# Reading a minibinder interface on a penicillinase repressor

The target was a bacterial penicillinase repressor: MPKRLDRQLTDLELELMQLVWRLGECTIRDVYEALPQGRDLAYTTVATMIKILEQKGAVTCQKKDRAITVKPRIERSQYESASLRHLNERVFQGDATTMVTRLLDESELTVEELKSLRKLLDERLRS

The starting design was a 63-residue minibinder: SAEDELETIAFLFRYGNELLEEAAEAEREGDLDFAEDLRATARNVFRMAREQLRAFRRKYLGQ

The predicted pose of the binder on its target:
């Protein structure tokens, strides 16, 4: 199996990737300006981290109109799924039932959210 | 600016070292694929740091 890119993002890489997912197609300047106030990263550091993300396959970069345009190459949902799989394997020993049970116990889901989950489970049982 | 560029170089060396520490932890936890990915990233980060340092010396120090 090829390595899963979504497990390779460090906290800083993910912080920047969250900005790219939110902005969509953007420039490196846009990512820099989207940093939270008080986040102390130089522009050149952000530019370098975007290059690292490109080399990891998380984004694509293209030069357009004298700026470097950045867009996500992996979807947020793909990253979320890989992260959950990794967590399940590492912490819950592959026991997805236990992981889901703990999540439900610790979550404050609305009645509508619970109904949506029940519908999903019912559909899977009929397959 | 020279200050920003030097700050980025210093950051990249620190980041590379942090990646190596995280790789050692991942290896201790048995996540060997992740550990190798972190080490590969660290090697790339150090390479970028060294290239930026060389460029800094040429640009600001005439070397």
């Amino acid at each position: 199996m090829p390595k899963r890119l979504d497990r390779q993002l460090t906290d800083l890489e993910l912080e920047l990737m969250q900005l790219v997912w939110r902005l969509g197609e953007c420039t490196i300047r846009d990512v820099y300006e989207a940093l939270p106030q008080g986040r102390d990263l130089a522009y050149t550091t952000v530019a370098t981290m975007i290059k690292i993300l490109e080399q990891k396959g998380a984004v694509t970069c293209q030069k357009k109109d004298r700026a470097i345009t950045v867009k996500p190459r992996i979807e947020r949902s793909q990253y979320e799924s890989a992260s959950l799989r990794h967590l399940n394997e590492r912490v819950f020993q592959g026991d997805a039932t236990t992981m889901v049970t703990r999540l439900l116990d610790e979550s404050e889901l609305t009645v509508e959210e619970l109904k949506s989950l029940r519908k999903l489970l019912d559909e899977r049982l009929r397959s | 600016s020279a200050e920003d560029e030097l700050e980025t170089i210093a950051f990249l060396f620190r980041y590379g070292n942090e990646l190596l520490e995280e790789a050692a932890e991942a290896e201790r936890e048995g996540d060997l694929d992740f550990a190798e990915d972190l080490r590969a990233t660290a090697r790339n980060v150090f390479r970028m740091a060294r290239e930026q340092l060389r460029a800094f010396r040429r640009k600001y120090l005439g070397q």

The target's site combined a helical surface (Leu12, Thr44, Thr45, Thr48, Met49, Ile52, Gln55, Lys56), loop residues (Arg7, Gln8, Thr10, Leu41, Ala42) and an edge formed by His86 and Arg90. The binder faced it with two helices and their connecting loop. All structures and outcomes here were computed, and none came from an assay.

## The Gln8 loop and the helical surface

Step 1, F34T in the binder's helix 2, was expected to enhance affinity and was kept. Phe34 had rested against target Gln8, whereas Thr34 hydrogen-bonded to it. A small hydroxyl-bearing residue probably suited this polar spot better than a ring, although binder Tyr15 lost its bond to target Glu13.

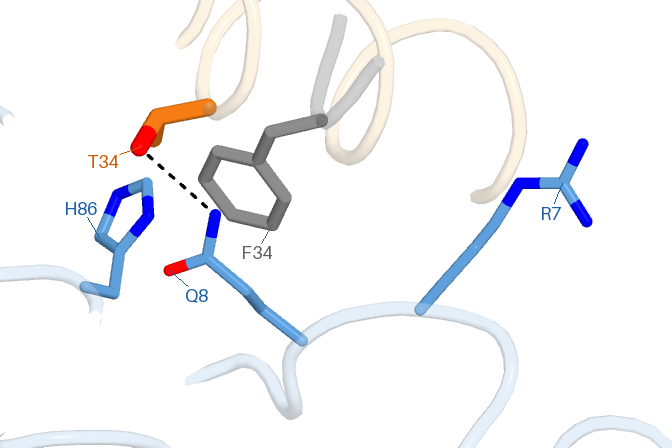
F34T near target Arg7, Gln8 and His86, with the old side chain gray, the new one orange and target residues blue. These views use one predicted model apiece and draw its polar contacts as dashes; the text counts only contacts that most of the models share.

Step 2 combined L12E and L19P in helix 1, gave a far poorer predicted binder and was discarded. The leucines had covered target Thr48 and Thr10, respectively, and the variant could not be placed reliably. A buried charge or a helix-breaking proline could each have been responsible.

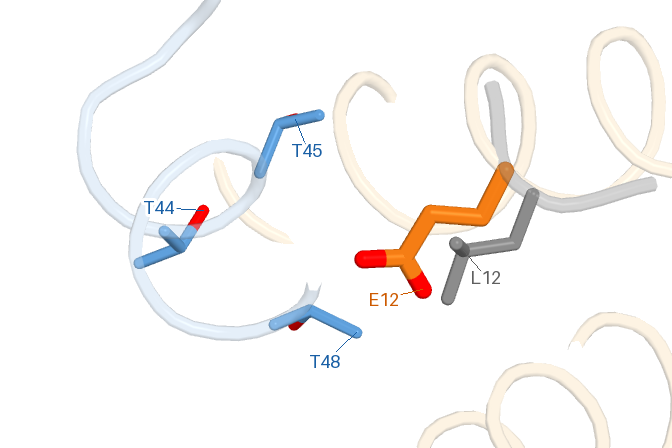
L12E, laid onto the earlier design's pose, near target Thr44, Thr45 and Thr48.

In step 3, F11Y, D33P and M48Q together were predicted to weaken binding and were dropped. Binder Phe11 had contacted target Leu12, Leu41 and Thr45, binder Met48 had lain against target Thr48, Lys51 and Ile52, and binder Asp33 had no lasting partner. The variant's placement was uncertain, and added polarity could not be separated from proline's effect on the helix.

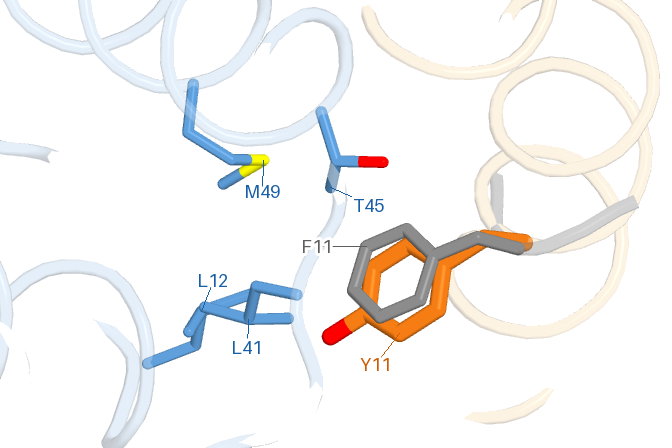
F11Y among target Leu12, Leu41, Thr45 and Met49.

## The rim of the site

Step 4, D4E, left predicted affinity about level and was not adopted. Binder Asp4 had grazed target Thr44. The longer glutamate lay against target Ala42 and Thr44 and bonded to the Tyr43 backbone, so extra contacts did not guarantee a gain.

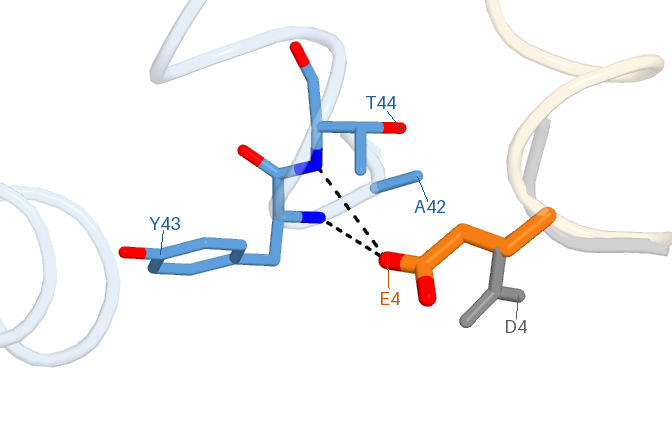
D4E beside target Ala42, Tyr43 and Thr44.

The D37S edit of step 5 was expected to help and was carried forward. Binder Asp37 had leaned on target Arg7, while serine only brushed Arg7 and Gln8. In later models it bonded to the Gln8 backbone, suggesting that a small, neutral side chain fitted this loop more easily.

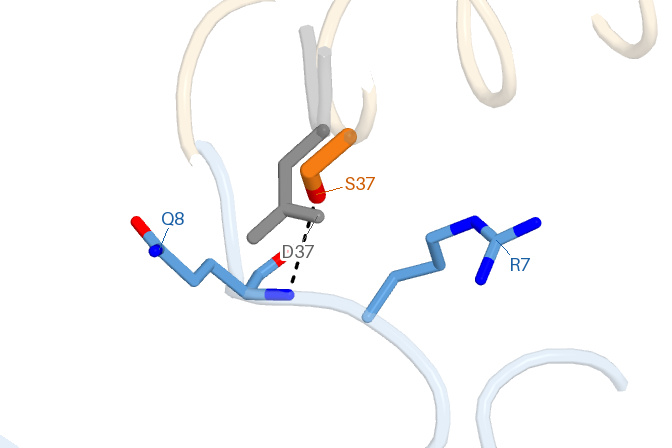
D37S beside target Arg7 and Gln8.

Step 6 paired D33E with N44L and yielded a better predicted binder, which became the best design so far. Binder Leu44 traded asparagine's hydrogen bond to target Gln55 for packing against Ile52 and Gln55, plausibly extending the nonpolar interface. Binder Glu33 came just within reach of target Gln8 and His86, and binder Asp31 and Thr34 gained bonds to His86. Neither edit could be credited alone.

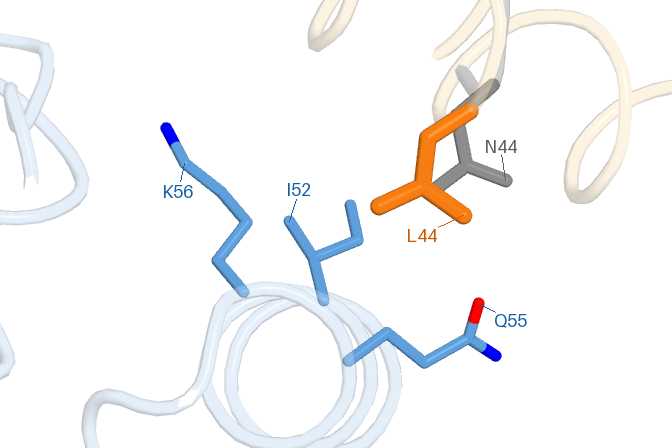
N44L near target Ile52, Gln55 and Lys56.

Step 7, E33Q with T34I, was predicted to weaken binding greatly and was set aside. Binder Gln33 kept only a faint contact with target His86. Binder Ile34 met target Arg90 but, lacking a hydroxyl, lost threonine's bonds to Gln8 and His86. Binder Asp31 also released His86, so disruption of this polar network was a possible cause.

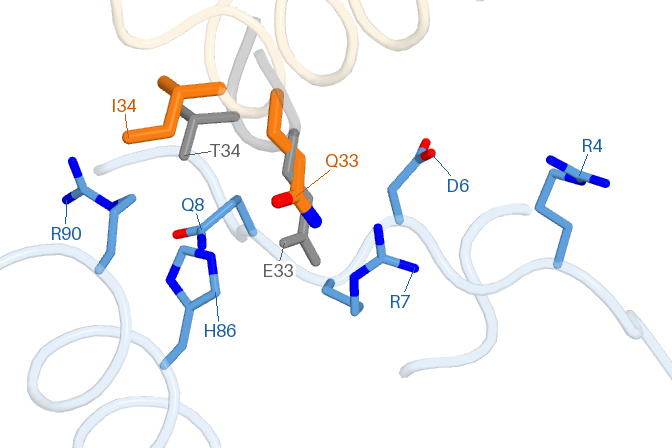
T34I and E33Q near target Arg7, Gln8, His86 and Arg90.

With N17R, step 8 scored about the same, and the edit was not kept. Neither side chain engaged the target steadily. Binder Asp31 and Thr34 lost their bonds to target His86 here too, a warning that those bonds alone could not explain step 7.

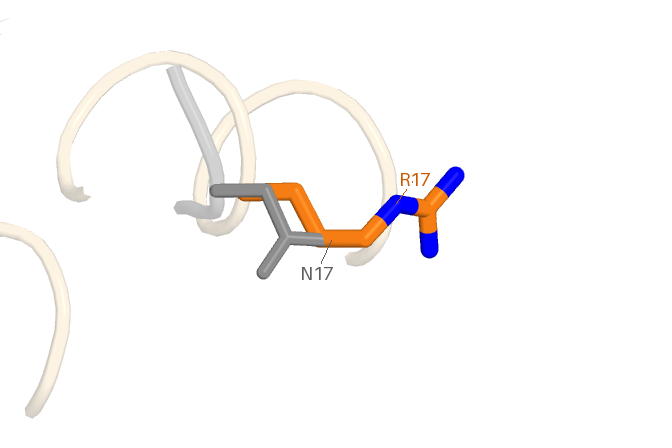
N17R, with no target residue close enough to be drawn.

## Helix 1 and the flanking contacts

Step 9, F11R, was expected to reduce affinity sharply and was discarded. The binder's ring had nestled among target Leu12, Leu41 and Thr45, and with arginine no dependable arrangement emerged. That largely nonpolar pocket probably could not accommodate a charge.

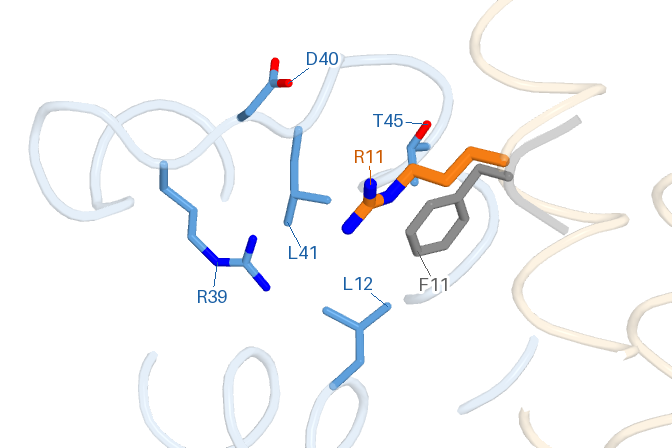
F11R near target Leu12, Arg39, Asp40, Leu41 and Thr45.

Step 10 brought E7K and L12Q, proved far inferior by the score and was dropped. Binder Lys7 removed a like-charge encounter with target Asp40 but found no stable partner, while binder Gln12 still lay on target Thr48. Contacts appeared elsewhere, including binder Phe11 with target Met49, but binder Asp4 and Thr8 lost hydrogen bonds to target Thr44 and Thr45, respectively. Helix 1 may have shifted, through either edit.

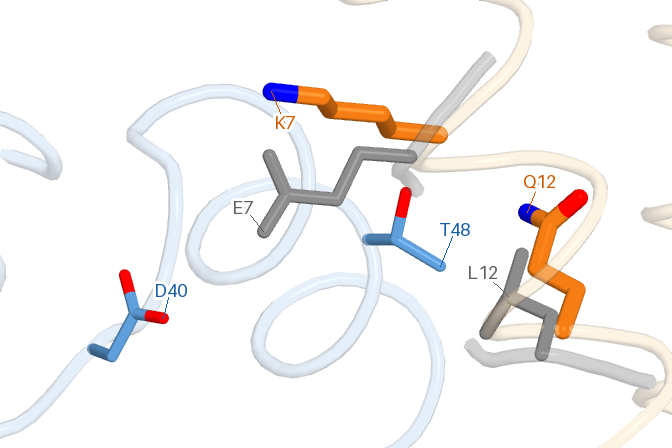
L12Q and E7K with target Asp40 and Thr48.

E33K, in step 11, was expected to hurt and was not retained. The binder's glutamate had skimmed target Gln8 and His86, whereas lysine lay against His86. A positive charge may have been unwelcome near the target's Arg4, Arg7 and Arg90.

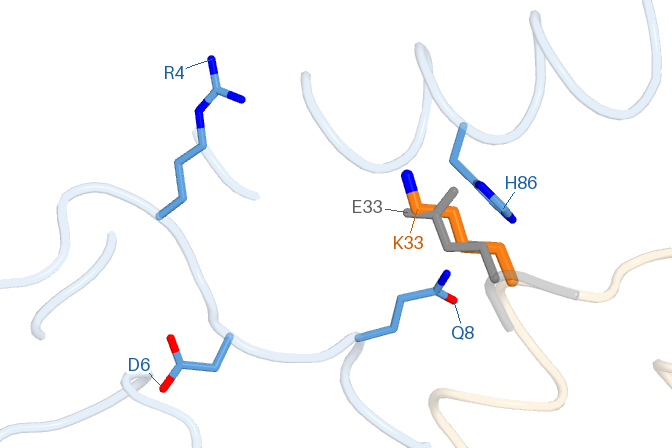
E33K near target Arg4, Asp6, Gln8 and His86.

Step 12 introduced E3R, A10P and Q52H, which were jointly predicted to strengthen binding and were all kept. Binder positions 3 and 10 made no lasting target contact before or after, and binder His52 preserved glutamine's hydrogen bond to target Thr48. Target Thr44 exchanged its bonds with binder Thr8 and Asp4 for a different one with Asp4. These small shifts did not explain the gain.

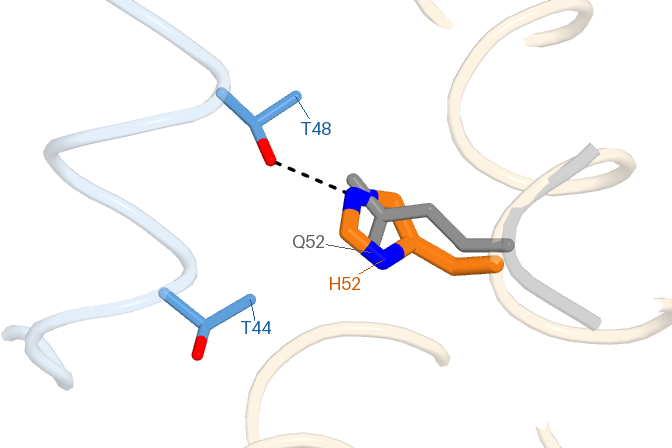
Q52H near target Thr44 and Thr48.

Step 13, F11D, made a much poorer predicted binder and was discarded. The ring's contacts with target Leu12, Leu41 and Thr45 gave way to an unreliable placement. Aspartate presumably left the pocket unfilled while bringing a charge that was costly to bury.

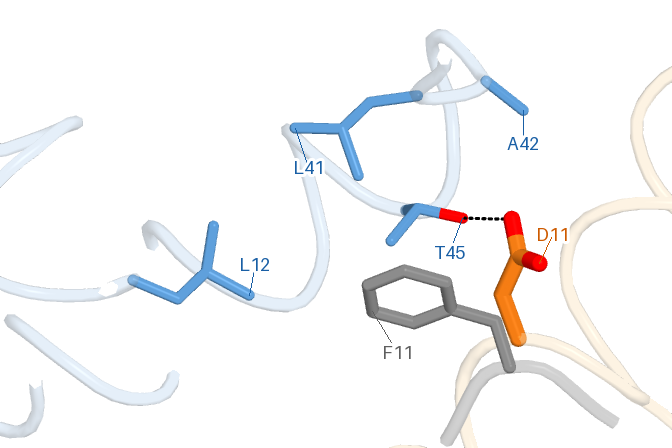
F11D near target Leu12, Leu41, Ala42 and Thr45.

In step 14, R47K hardly moved predicted affinity and was not adopted. Binder Arg47 had only grazed target Gln55, and lysine made no regular contact, so little was apparently at stake.

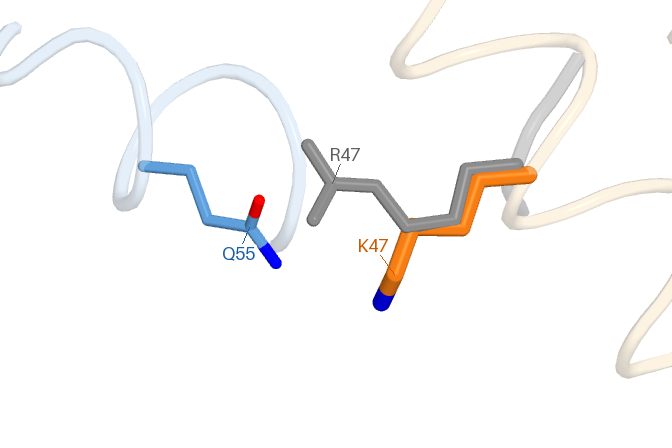
R47K near target Gln55.

## The threonines and the neighboring loops

Step 15 combined E5Q, T8Y and T34M, was expected to hurt badly and was dropped. Binder Glu5 had scarcely reached target Thr44, but binder Thr8 had fitted against Thr44 and Thr45, bonding to the latter's side chain and backbone. Binder Thr34 had bonded to target Gln8 and His86. The variant had no trustworthy placement, perhaps because bulky residues replaced both small threonines.

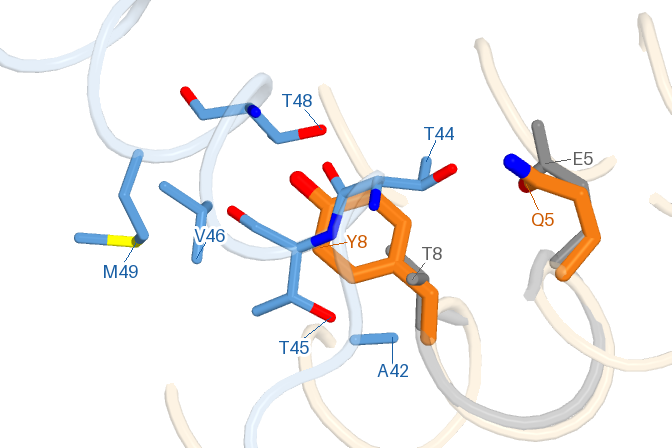
T8Y and E5Q, laid onto the earlier design's pose, near target Ala42, Thr44, Thr45 and Thr48.

For step 16, E5K with L19I, predicted binding was essentially unchanged, and neither edit was kept. Binder Lys5 lost the faint contact with target Thr44, while binder Ile19 covered target Thr10 as leucine had. Added packing of binder Tyr15 and Thr41 against target Thr10 and Lys56, respectively, brought no net benefit.

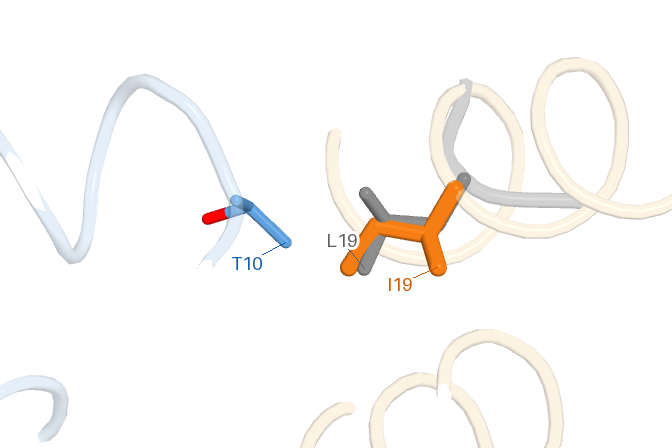
L19I beside target Thr10.

Step 17, F11L, was expected to reduce affinity substantially and was discarded. Binder Leu11 still touched target Thr45 but no longer reached Leu12 or Leu41, and new contacts from binder Asp4 and Tyr15 did not compensate. Being nonpolar was apparently insufficient without the ring's size and shape.

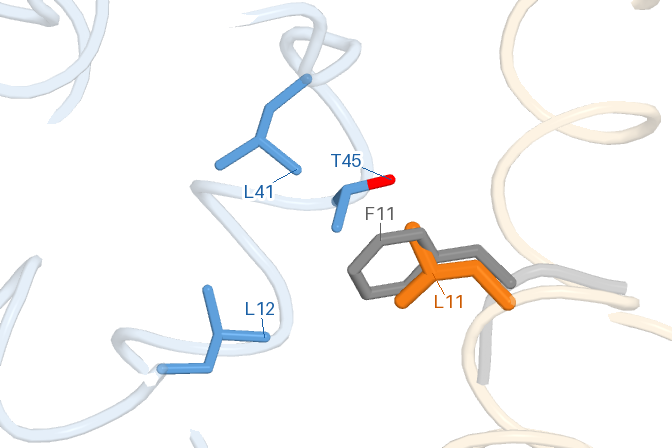
F11L near target Leu12, Leu41 and Thr45.

Step 18, T34E with S37D, was far inferior by the score and was not kept. Binder Glu34 formed a salt bridge with target Arg7 but gave up threonine's bonds to Gln8 and His86. Binder Asp37 rested on target Gln8 without serine's backbone bond, and binder Asp4 lost its bond to target Thr44. Reversing step 5 probably contributed, although the edits were not separated.

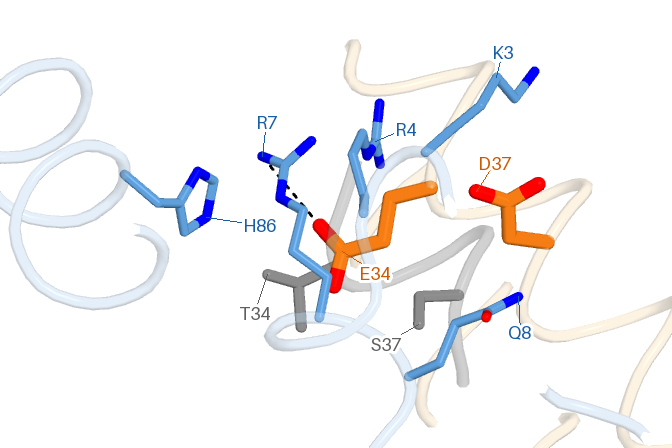
S37D and T34E near target Arg7, Gln8 and His86.

## The whole interface

The best design overall came from step 12 and carried E3R, A10P, D33E, F34T, D37S, N44L and Q52H. It was a far better predicted binder than the start, with a confidently modelled interface: SARDELETIPFLFRYGNELLEEAAEAEREGDLETAESLRATARLVFRMAREHLRAFRRKYLGQ

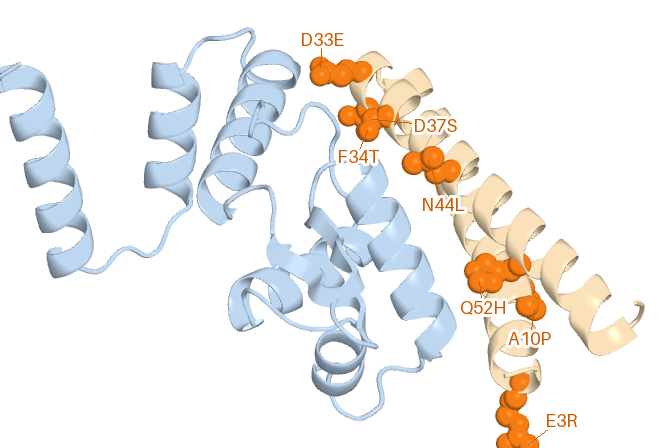
The final complex, with the target pale blue, the binder pale orange and side chains that differ from the start as orange spheres.

The predictions favored a nonpolar center built on binder Phe11, against target Leu12, Leu41 and Thr45, where a smaller residue or either charge was very costly. Around it, binder Leu12 covered target Thr48, Tyr15 covered Leu12 and Met49, leucine or isoleucine at 19 covered Thr10, and Met48 covered Ile52. Binder Leu44 ended against target Gln55 and Lys56, though it was never tested alone.

At the rim, the predictions favored small hydroxyl-bearing residues: binder Thr34 and Ser37 facing target Gln8 and, less certainly, binder Thr8 facing target Thr45. Binder Asp31 and Glu33 complemented the target's His86 and Arg90 edge, and binder His52 bonded to target Thr48. The models argued against lysine at binder position 33 and, from combined edits only, against polar replacements at 12 or 48, bulk at 8, and glutamate or nonpolar residues in place of Thr34.